# A Nanobody on the Strand Face of a Bacterial N-Acetyltransferase

## The surface under the binder

The target is a bacterial N-acetyltransferase, an enzyme of the kind that moves an acetyl group from acetyl-CoA to an amine. The sequence used here may be one domain of it.

Target sequence: MSSDEITITNNPEKGRYETTVDGKLALLEYRDAGGQRYYTHTEVPPALEGRGIGSRLACAALDEAQAQQLSIVPLCPFVRSYIDRHPEYKPLVKF

The binder is a nanobody, a single antibody domain that reaches its target mainly through three loops. Residues in both chains are numbered sequentially.

Starting binder sequence: QVQLVETGGGLVQAGGSLRLSCAASGNTANIEIMGWYRQAPGKQRELVAAITTRGYPAYADSVQGRFTISRDNAKNAVYLQMNSLTPEDTAVYFCNALARDPRIQSLAYQYWGQGTQVTVSS

The predicted pose of the binder on its target:
């Protein structure tokens, strides 16, 4: 990504990490239950694809989970694939 | 108030198959994740498979490739097809549902079935 206007924020009231780029929302949805964080959906609008936004959402979410030592359940295929490529997050996964 | 009712358990020979069913009834509108846990004697309850309303399945490593979870959102039901069973799969299998509190974005409500016994003989 080449723009410092891409800022990932955690919106706990909506249960998602999000960013708005060119007026379009990209998000990584999560739900907390029983001391675990479930990553349930990732959505990047087609107009924003190819800019690494999905990976930045996953990185922000997983870095926060690692910093807080959360137990995580990656139900979303995008997050699961990201963890496969970034194995430092695997110890957080509880299956 | 959600009630979960499991069916399909029983005794099966090693290498065999079973299909578990779980139907949710009551106030089911906010159920977002359904799944199956199992508990063998002397062991902790462990997640076997889970599925979102979008149809995203996930599996424990020990069952990957042998078990398939599926979901019928219209019936609020989840199914577990268990193939190539071994005696190590012997356990009580519990249906689980996680429901969102509509005021907040957490899965504040967790519901369990009574469990169904699966016994795999050698």
């Amino acid at each position: 990504m080449s723009s410092d206007e891409i800022t990932i924020t955690n919106n706990p009231e909506k249960g998602r990490y999000e960013t708005t780029v060119d007026g379009k929302l990209a998000l990584l949805e999560y739900r907390d239950a029983g001391g675990q964080r479930y990553y349930t959906h990732t959505e990047v609008p087609p107009a924003l694809e190819g800019r690494g936004i999905g990976s930045r959402l996953a990185c922000a979410a997983l870095d926060e989970a690692q910093a807080q030592q959360l137990s995580i359940v990656p139900l979303c295929p995008f997050v699961r694939s990201y963890i496969d490529r970034h194995p430092e997050y695997k110890p957080l996964v509880k299956f | 108030q959600v009630q979960l009712v499991e069916t399909g358990g029983g005794l099966v020979q090693a290498g065999g198959s079973l299909r578990l069913s779980c139907a949710a009834s009551g106030n089911t509108a906010n159920i977002e994740i359904m799944g199956w846990y199992r508990q063998a004697p002397g062991k902790q309850r462990e997640l076997v498979a889970a599925i979102t309303t979008r149809g995203y399945p996930a599996y424990a490593d020990s069952v990957q490739g042998r078990f398939t979870i599926s979901r019928d959102n219209a019936k609020n039901a989840v199914y577990l097809q268990m193939n190539s069973l071994t005696p190590e799969d012997t356990a009580v299998y519990f249906c689980n549902a996680l429901a969102r509190d509509p005021r907040i974005q957490s899965l504040a409500y967790q519901y369990w079935g009574q469990g169904t016994q699966v016994t795999v003989s050698s």

Structures and outcomes alike are computed here; no binding has been measured.

The starting design covers a mixed surface. At its centre are target strand residues R31, A33, Y38, T40 and H41, a patch with both greasy and polar character. Target L75 and P77 lie to one side with F95, and the loop residues K14 and G15 to the other. The binder's first loop brings I33 against target Y38 and L75, and E32 against target R31. Its second loop lays Y56 over target T40, H41 and P77. Its third loop sets L98 on target Y38, and Q105 and L107 around target R31. Each trial below changes the working design, meaning the best binder found up to that point.

## The second loop and the far end of the third

Trial 1 combines P57A in the second loop with A108V and Q110E in the third. In the starting design, P57 only grazes target R80, while A108 and Q110 have no steady contact with the target. Against the target, the three mutations together make for a predicted better binder, and they become part of the working design. A57 now makes a backbone hydrogen bond to target R80, and the unchanged T52 also rests on target T40. The new bond may help, since alanine lacks proline's rigid ring, but the trial cannot divide the credit.

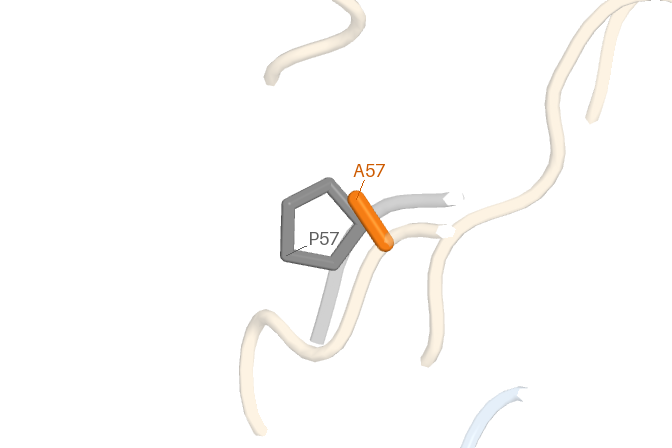
P57A in close-up, with the old side chain in gray and the new one in orange; target residues would be blue, but none is close enough to be drawn. Each close-up shows one of several predicted models, with close polar atoms joined by dashes; the discussion ignores those that don't recur across predictions.

Trial 2 is the single mutation A50G, at the base of the second loop, where A50 lightly touches target L75. Predicted binding of the target by this binder after A50G remains comparable, and the working design stays as it was. G50 keeps the same light touch on L75, so the lost methyl group probably contributed little.

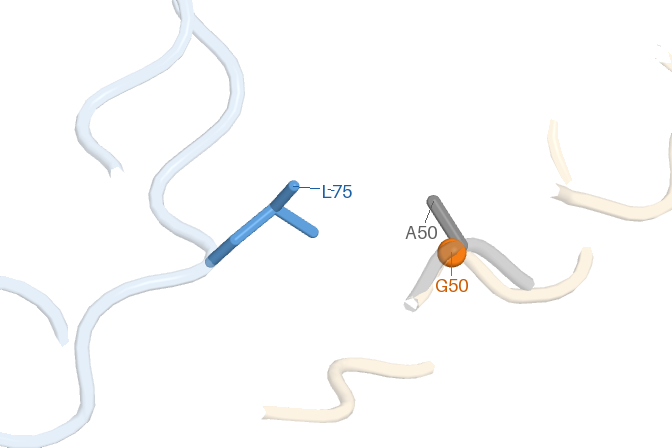
A50G beside target residue L75.

## Around R31, Y38 and H41

Trial 3 joins E32Y in the first loop to Q105L and L107I in the third. E32 forms a salt bridge with target R31. Q105 packs against target K14 and G15 and hydrogen-bonds to R31, while L107 lies on target R31 and A33 and pairs backbone to backbone with D32. The predicted affinity of the triple variant, set against the working design, comes out behind, and the mutations are dropped. Y32 still covers R31 but without the salt bridge, L105 only brushes target E13 and R31, and I107 loses its steady contacts. Leucine cannot replace glutamine's side-chain hydrogen bond, which may be part of the loss.

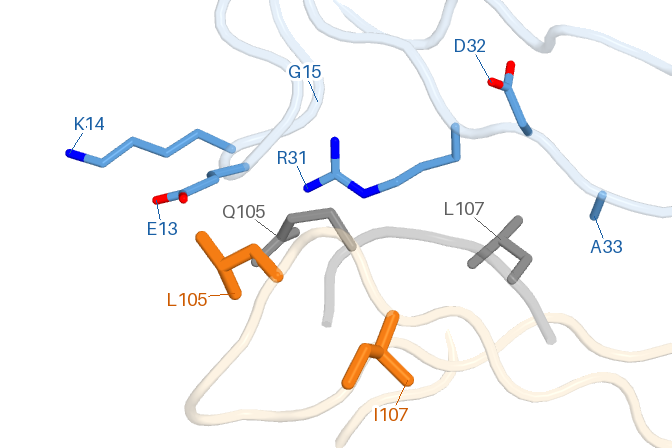
Q105L and L107I among target residues E13, K14, G15, R31, D32 and A33.

Trial 4 brings together Y56F, Y59T and L98D. Y56 packs on target T40, H41 and P77 and hydrogen-bonds to H41; Y59 lightly touches target F95; L98 sits on target Y38. For complex formation with the target, the predicted consequence is a large loss, and the working design is kept. F56 holds only P77, T59 still grazes F95, and D98 leaves Y38 for faint touches on target R31 and A33. Putting a charge where a greasy side chain met an aromatic ring is a likely contributor, though the trial does not isolate it.

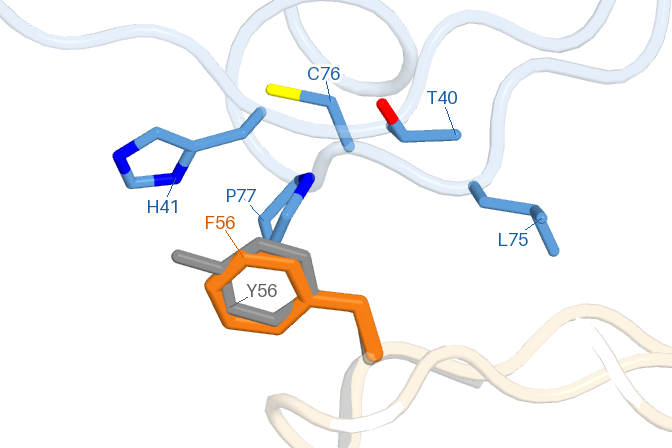
Y56F near target residues T40, H41, L75, C76 and P77.

Trial 5 stays in the second loop with R54N, Y56E and Y59Q. R54 lies along target H41, and Y56 and Y59 have the contacts just described. The target is predicted to associate with this variant less readily than with the working design, which therefore stands. N54 has no steady contact, E56 keeps only P77, and Q59 still grazes F95. The shorter asparagine gives up arginine's hold on H41, a plausible part of the cost.

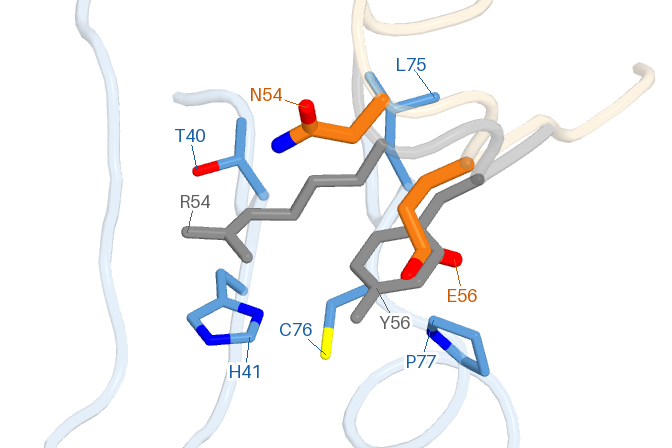
R54N and Y56E near target residues T40, H41, L75, C76 and P77.

Trial 6 sets R54E beside S106D and L107I. R54 again starts on target H41, S106 lightly touches target D32, and L107 spans target R31 and A33. Against the target, this combination makes for a worse binder by prediction, and it is not carried forward. Neither E54 nor I107 has a steady contact, and D106 grazes target P12 and E13. Elsewhere, Y56 loses its hold on T40 and H41. Bringing an acid near the acidic E13 is unlikely to help, although three changes came at once.

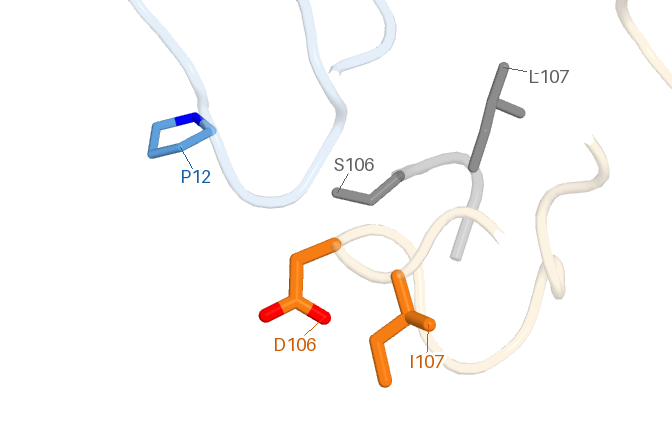
S106D and L107I near target residue P12, with the old binder laid onto the new pose.

## The first loop against R31

Trial 7 is E32T alone. E32 packs on target R31 and forms a salt bridge with it, an arrangement that looks valuable on paper. Predicted binding of the target by this binder after E32T improves, and T32 enters the working design. T32 barely meets R31, but its neighbour I33 now reaches target R31 and T40 as well as Y38 and L75, and Y37 hydrogen-bonds to target Y38. Some contacts are lost, among them that of L107 with R31. A salt bridge must repay the water its charges give up, and this one perhaps did not.

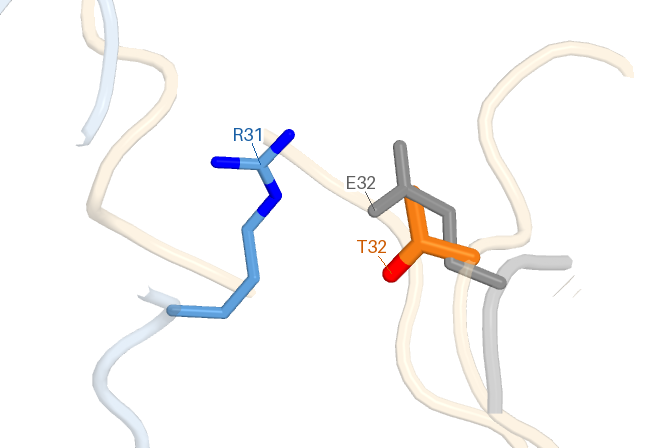
E32T facing target residue R31.

## I33, the base of the second loop and the E13 edge

Trial 8 combines Y56T and A58K in the second loop with S106Y in the third. Y56 still packs on target T40, H41 and P77, and A58 rests on target F95. S106 is now well engaged: it packs on target P12 and Y30, its side chain hydrogen-bonds to the backbone of P12, and its backbone pairs with P12 and D32. The predicted affinity of the variant comes out far behind the working design, which is retained. The model finds no trustworthy placement for it, so new contacts cannot be read. The bulk of tyrosine in place of a closely held serine is one possible cause.

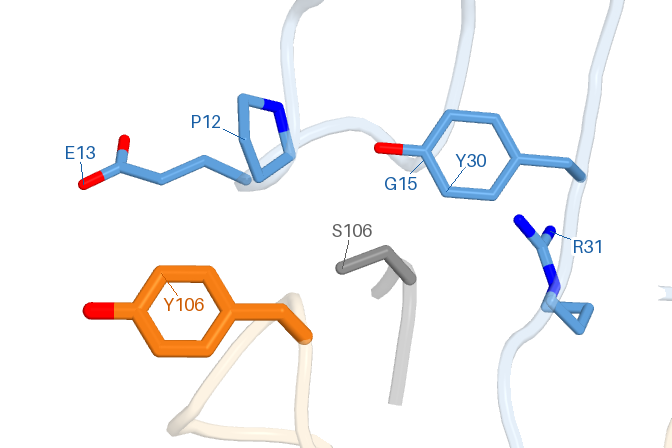
S106Y near target residues P12, E13, G15, Y30 and R31, with the variant laid onto the earlier design's pose.

Trial 9 tests I33M by itself. I33 touches target R31, Y38, T40 and L75 together. For complex formation, this one substitution brings a large predicted loss, and I33 stays. M33 keeps Y38 and L75 but lets go of R31 and T40. Methionine is greasy too, but longer and more flexible, so it probably fills this site less well than compact, branched isoleucine.

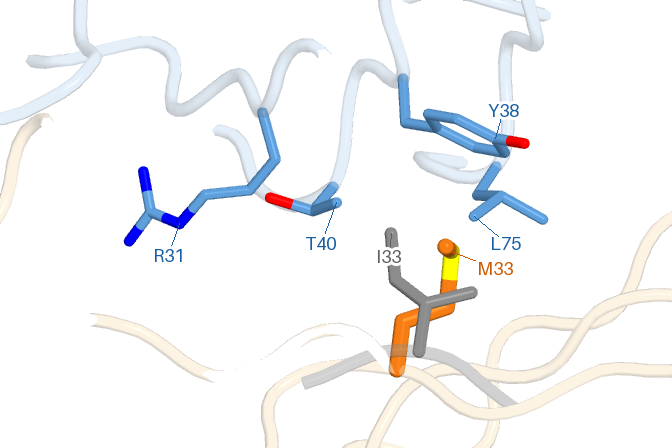
I33M among target residues R31, Y38, T40 and L75.

Trial 10 repeats I33M alongside Y56M and Q105I. I33 and Y56 begin with the contacts already given. Q105 packs on target E13 and K14, pairs backbone to backbone with E13, and makes a backbone hydrogen bond to R31. The target is predicted to associate far less readily with this variant than with the working design, which is unchanged. No reliable pose emerges, so the contacts explain nothing directly. I33M was costly on its own and may well be so here; the other two changes cannot be judged.

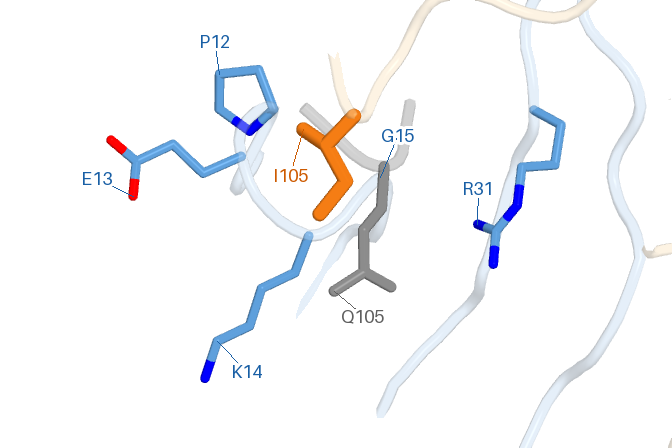
Q105I near target residues P12, E13, K14, G15 and R31.

Trial 11 returns glutamate to the first loop with T32E and adds Q105P and Y109D. T32 barely meets target R31, Q105 has the contacts just listed, and Y109 has no steady contact. Against the target, the three mutations make for an essentially unchanged binder by prediction, and none is adopted. E32 regains its salt bridge with R31. P105 still packs on E13 and K14 and keeps the backbone hydrogen bond to R31, but not the pairing with E13. D109 remains without steady contact. R54 gains a hydrogen bond to target H41, while I33 loses R31, so gains and losses may offset each other.

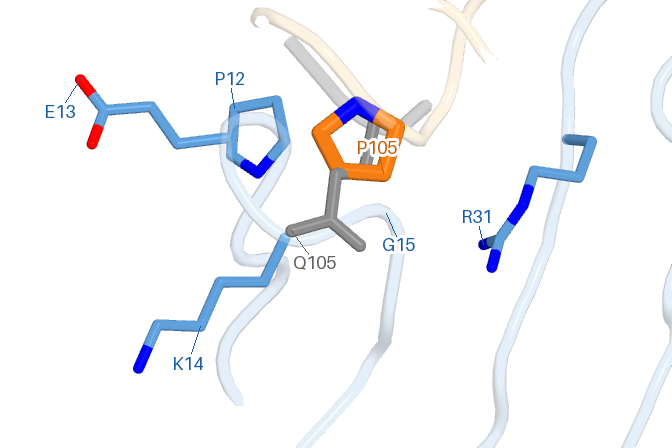
Q105P near target residues P12, E13, K14, G15 and R31.

Trial 12 places A50Y with Y56F and Q105L. A50 now packs on target L75, and Y56 and Q105 are as before. Predicted binding after these mutations deteriorates sharply, and the working design stands. No dependable pose is available to show why. A large ring in place of the small A50 could crowd the base of the loop, but the trial does not separate it from its companions.

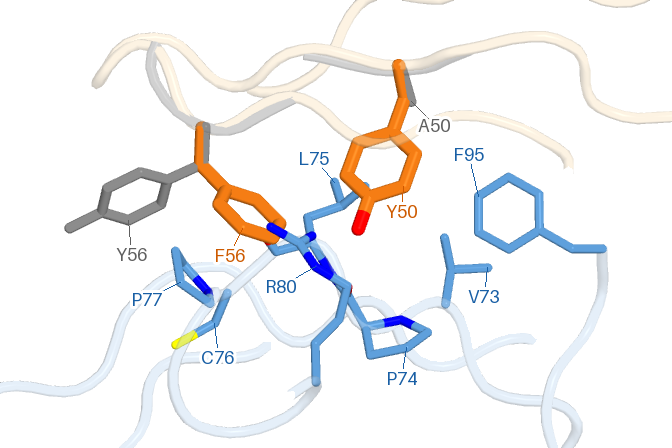
A50Y and Y56F near target residues V73, P74, L75, C76, P77, R80 and F95, with the variant laid onto the earlier design's pose.

## The polar rim at E29 and H41

Trial 13 combines R54H, Y56L and V108R. R54 now forms a salt bridge with target E29 while packing on H41; Y56 spans T40, H41 and P77; V108 packs on target R31 and A33 and pairs backbone to backbone with D32. The predicted affinity comes out far behind that of the working design, and the set is rejected. The binder shifts on the target. H54 loses its steady contacts, L56 keeps only P77, and R108 merely brushes R31. Placing one positive charge beside another at R31 is a likely contributor.

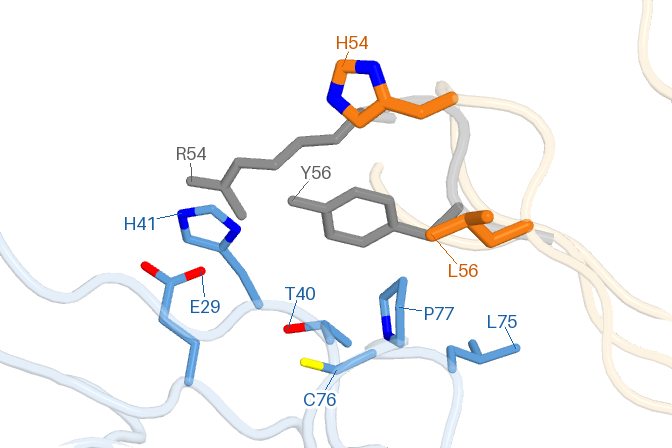
R54H and Y56L near target residues E29, T40, H41, L75, C76 and P77.

Trial 14 takes T52N, L98F and R103K. T52 packs on target T40 and L75, L98 on target Y38, and R103 barely reaches target E13. The predicted consequence for complex formation is a loss, and the working design remains. Locally this is surprising: N52 hydrogen-bonds to the backbone of T40 and still packs on L75, and F98 covers target A33, G34 and Y38. K103, however, has no steady contact, I33 loses R31, and R54 loses its salt bridge with E29. That lost charge pairing may outweigh the local gains.

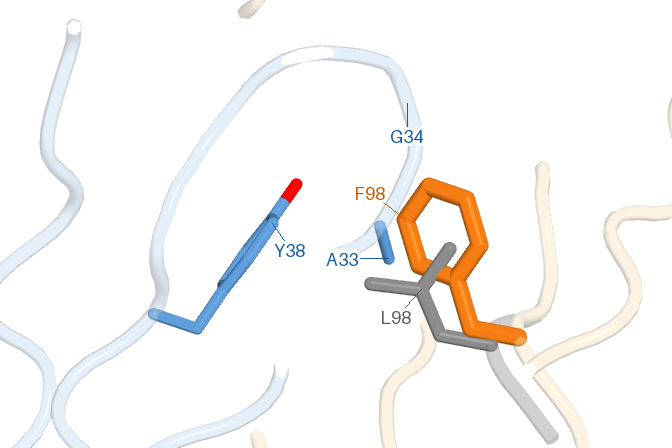
L98F against target residues A33, G34 and Y38.

## Position 56 and its neighbours

Trial 15 pairs Y56D with two third-loop mutations, D101N and I104V. Y56 still packs on T40, H41 and P77 and hydrogen-bonds to H41. D101 has no steady contact, and I104 only grazes target P12 and E13. The target is predicted to associate more readily with this variant than with the working design, so all three mutations are carried forward. D56 keeps only P77, while N101 and V104 behave much like their predecessors. R54 now hydrogen-bonds to H41, and A60 packs on F95. The bond from R54 may offset the one lost with tyrosine, but the contacts do not fully explain the gain.

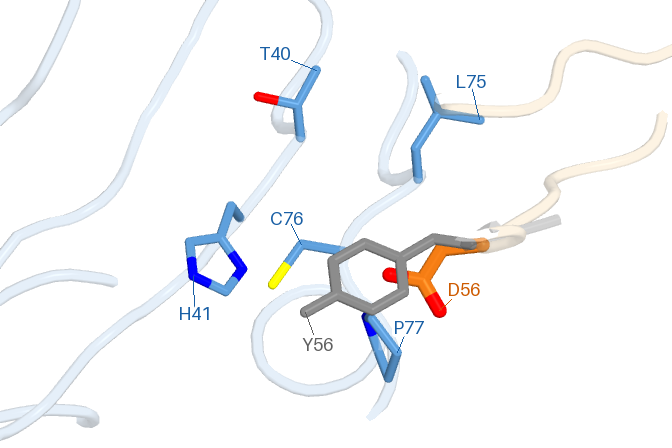
Y56D near target residues T40, H41, L75, C76 and P77.

Trial 16 changes the same position again, with D56G alone. D56 packs on target P77. Against the target, this makes for an unchanged binder by prediction, and D56 is kept. G56 gives up P77 for a faint touch on L75. The aspartate side chain therefore seems to contribute little.

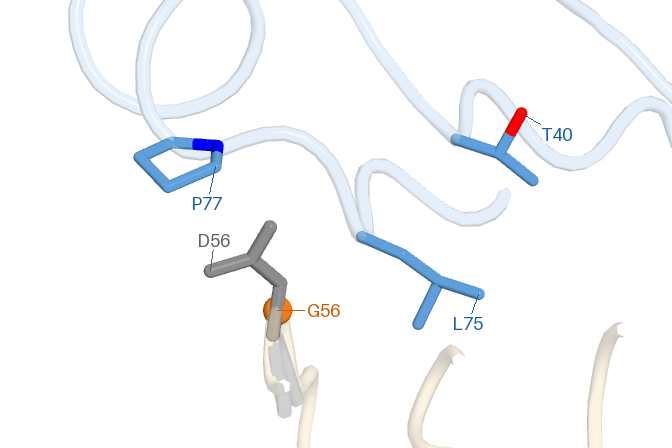
D56G near target residues T40, L75 and P77.

Trial 17 joins D56L to Y59F and E110L. D56 sits on P77 and Y59 grazes F95. E110, which had no steady contact when it was introduced, now packs on target A33 and hydrogen-bonds through its side chain to the backbone of G34. Predicted binding deteriorates greatly, and the mutations are discarded. L56 still packs on P77 and F59 still grazes F95, but L110 has no steady contact, and R54 loses its hydrogen bond to H41. Leucine cannot make the hydrogen bond that E110 made, which is a likely part of the loss.

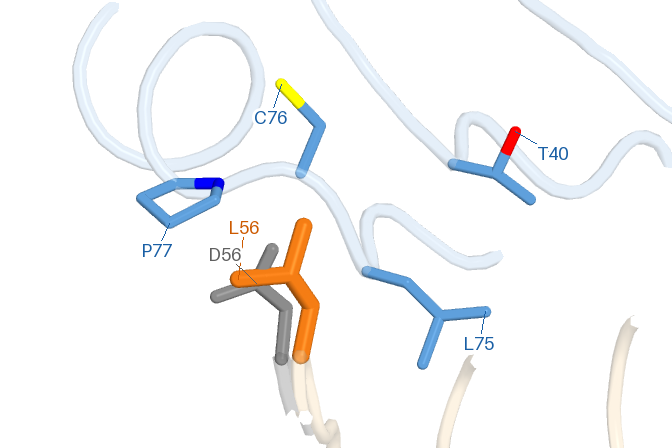
D56L near target residues T40, L75, C76 and P77.

## The assembled interface

The best design overall is the one from trial 15. It carries E32T, Y56D, P57A, D101N, I104V, A108V and Q110E, and is predicted to bind far better than the starting design.

Final binder sequence: QVQLVETGGGLVQAGGSLRLSCAASGNTANITIMGWYRQAPGKQRELVAAITTRGDAAYADSVQGRFTISRDNAKNAVYLQMNSLTPEDTAVYFCNALARNPRVQSLVYEYWGQGTQVTVSS

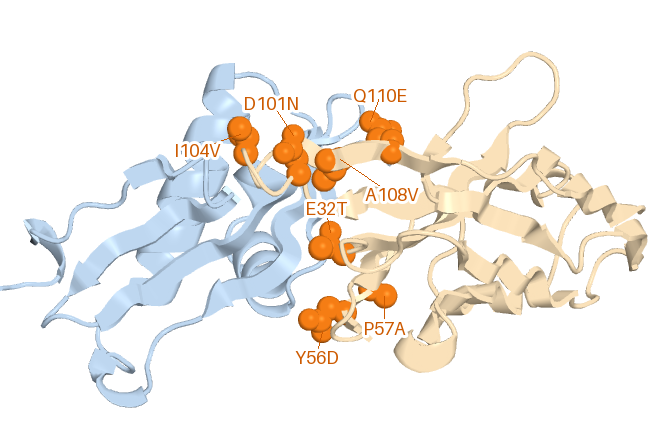
The whole final complex, with the target in pale blue, the binder in pale orange and the side chains that differ from the start as orange spheres.

## What this target wants from a binder

The predictions favor a compact, greasy side chain at the centre. I33 meets target R31, Y38, T40 and L75, and even methionine is costly there. L98 adds greasy contact with A33 and Y38. Aspartate and phenylalanine at 98 both appear in losing combinations, so leucine is the safer choice, though neither replacement was tested alone.

At the polar rim, the predictions favor arginine at 54, where it can serve both E29 and H41. Asparagine, glutamate and histidine each lose that contact, always in company with other changes. E110 suits the backbone of G34, and its replacement by leucine belongs to a large loss. At position 32, threonine is preferred to glutamate when tested alone, which warns against counting a salt bridge with R31 as a sure gain.

Around L75, small residues suit position 50: alanine and glycine are level, while tyrosine appears only in a failing trio. Position 56 is permissive, since aspartate and glycine perform alike, but the greasy replacements there all fall in losing combinations.

Along the third loop, S106 and the backbone of Q105 hold the P12 to K14 edge, and V108 covers R31 and A33. The predictions advise against bulk or added acid at 106 and against positive charge at 108, with the caution that each was tried only alongside other mutations.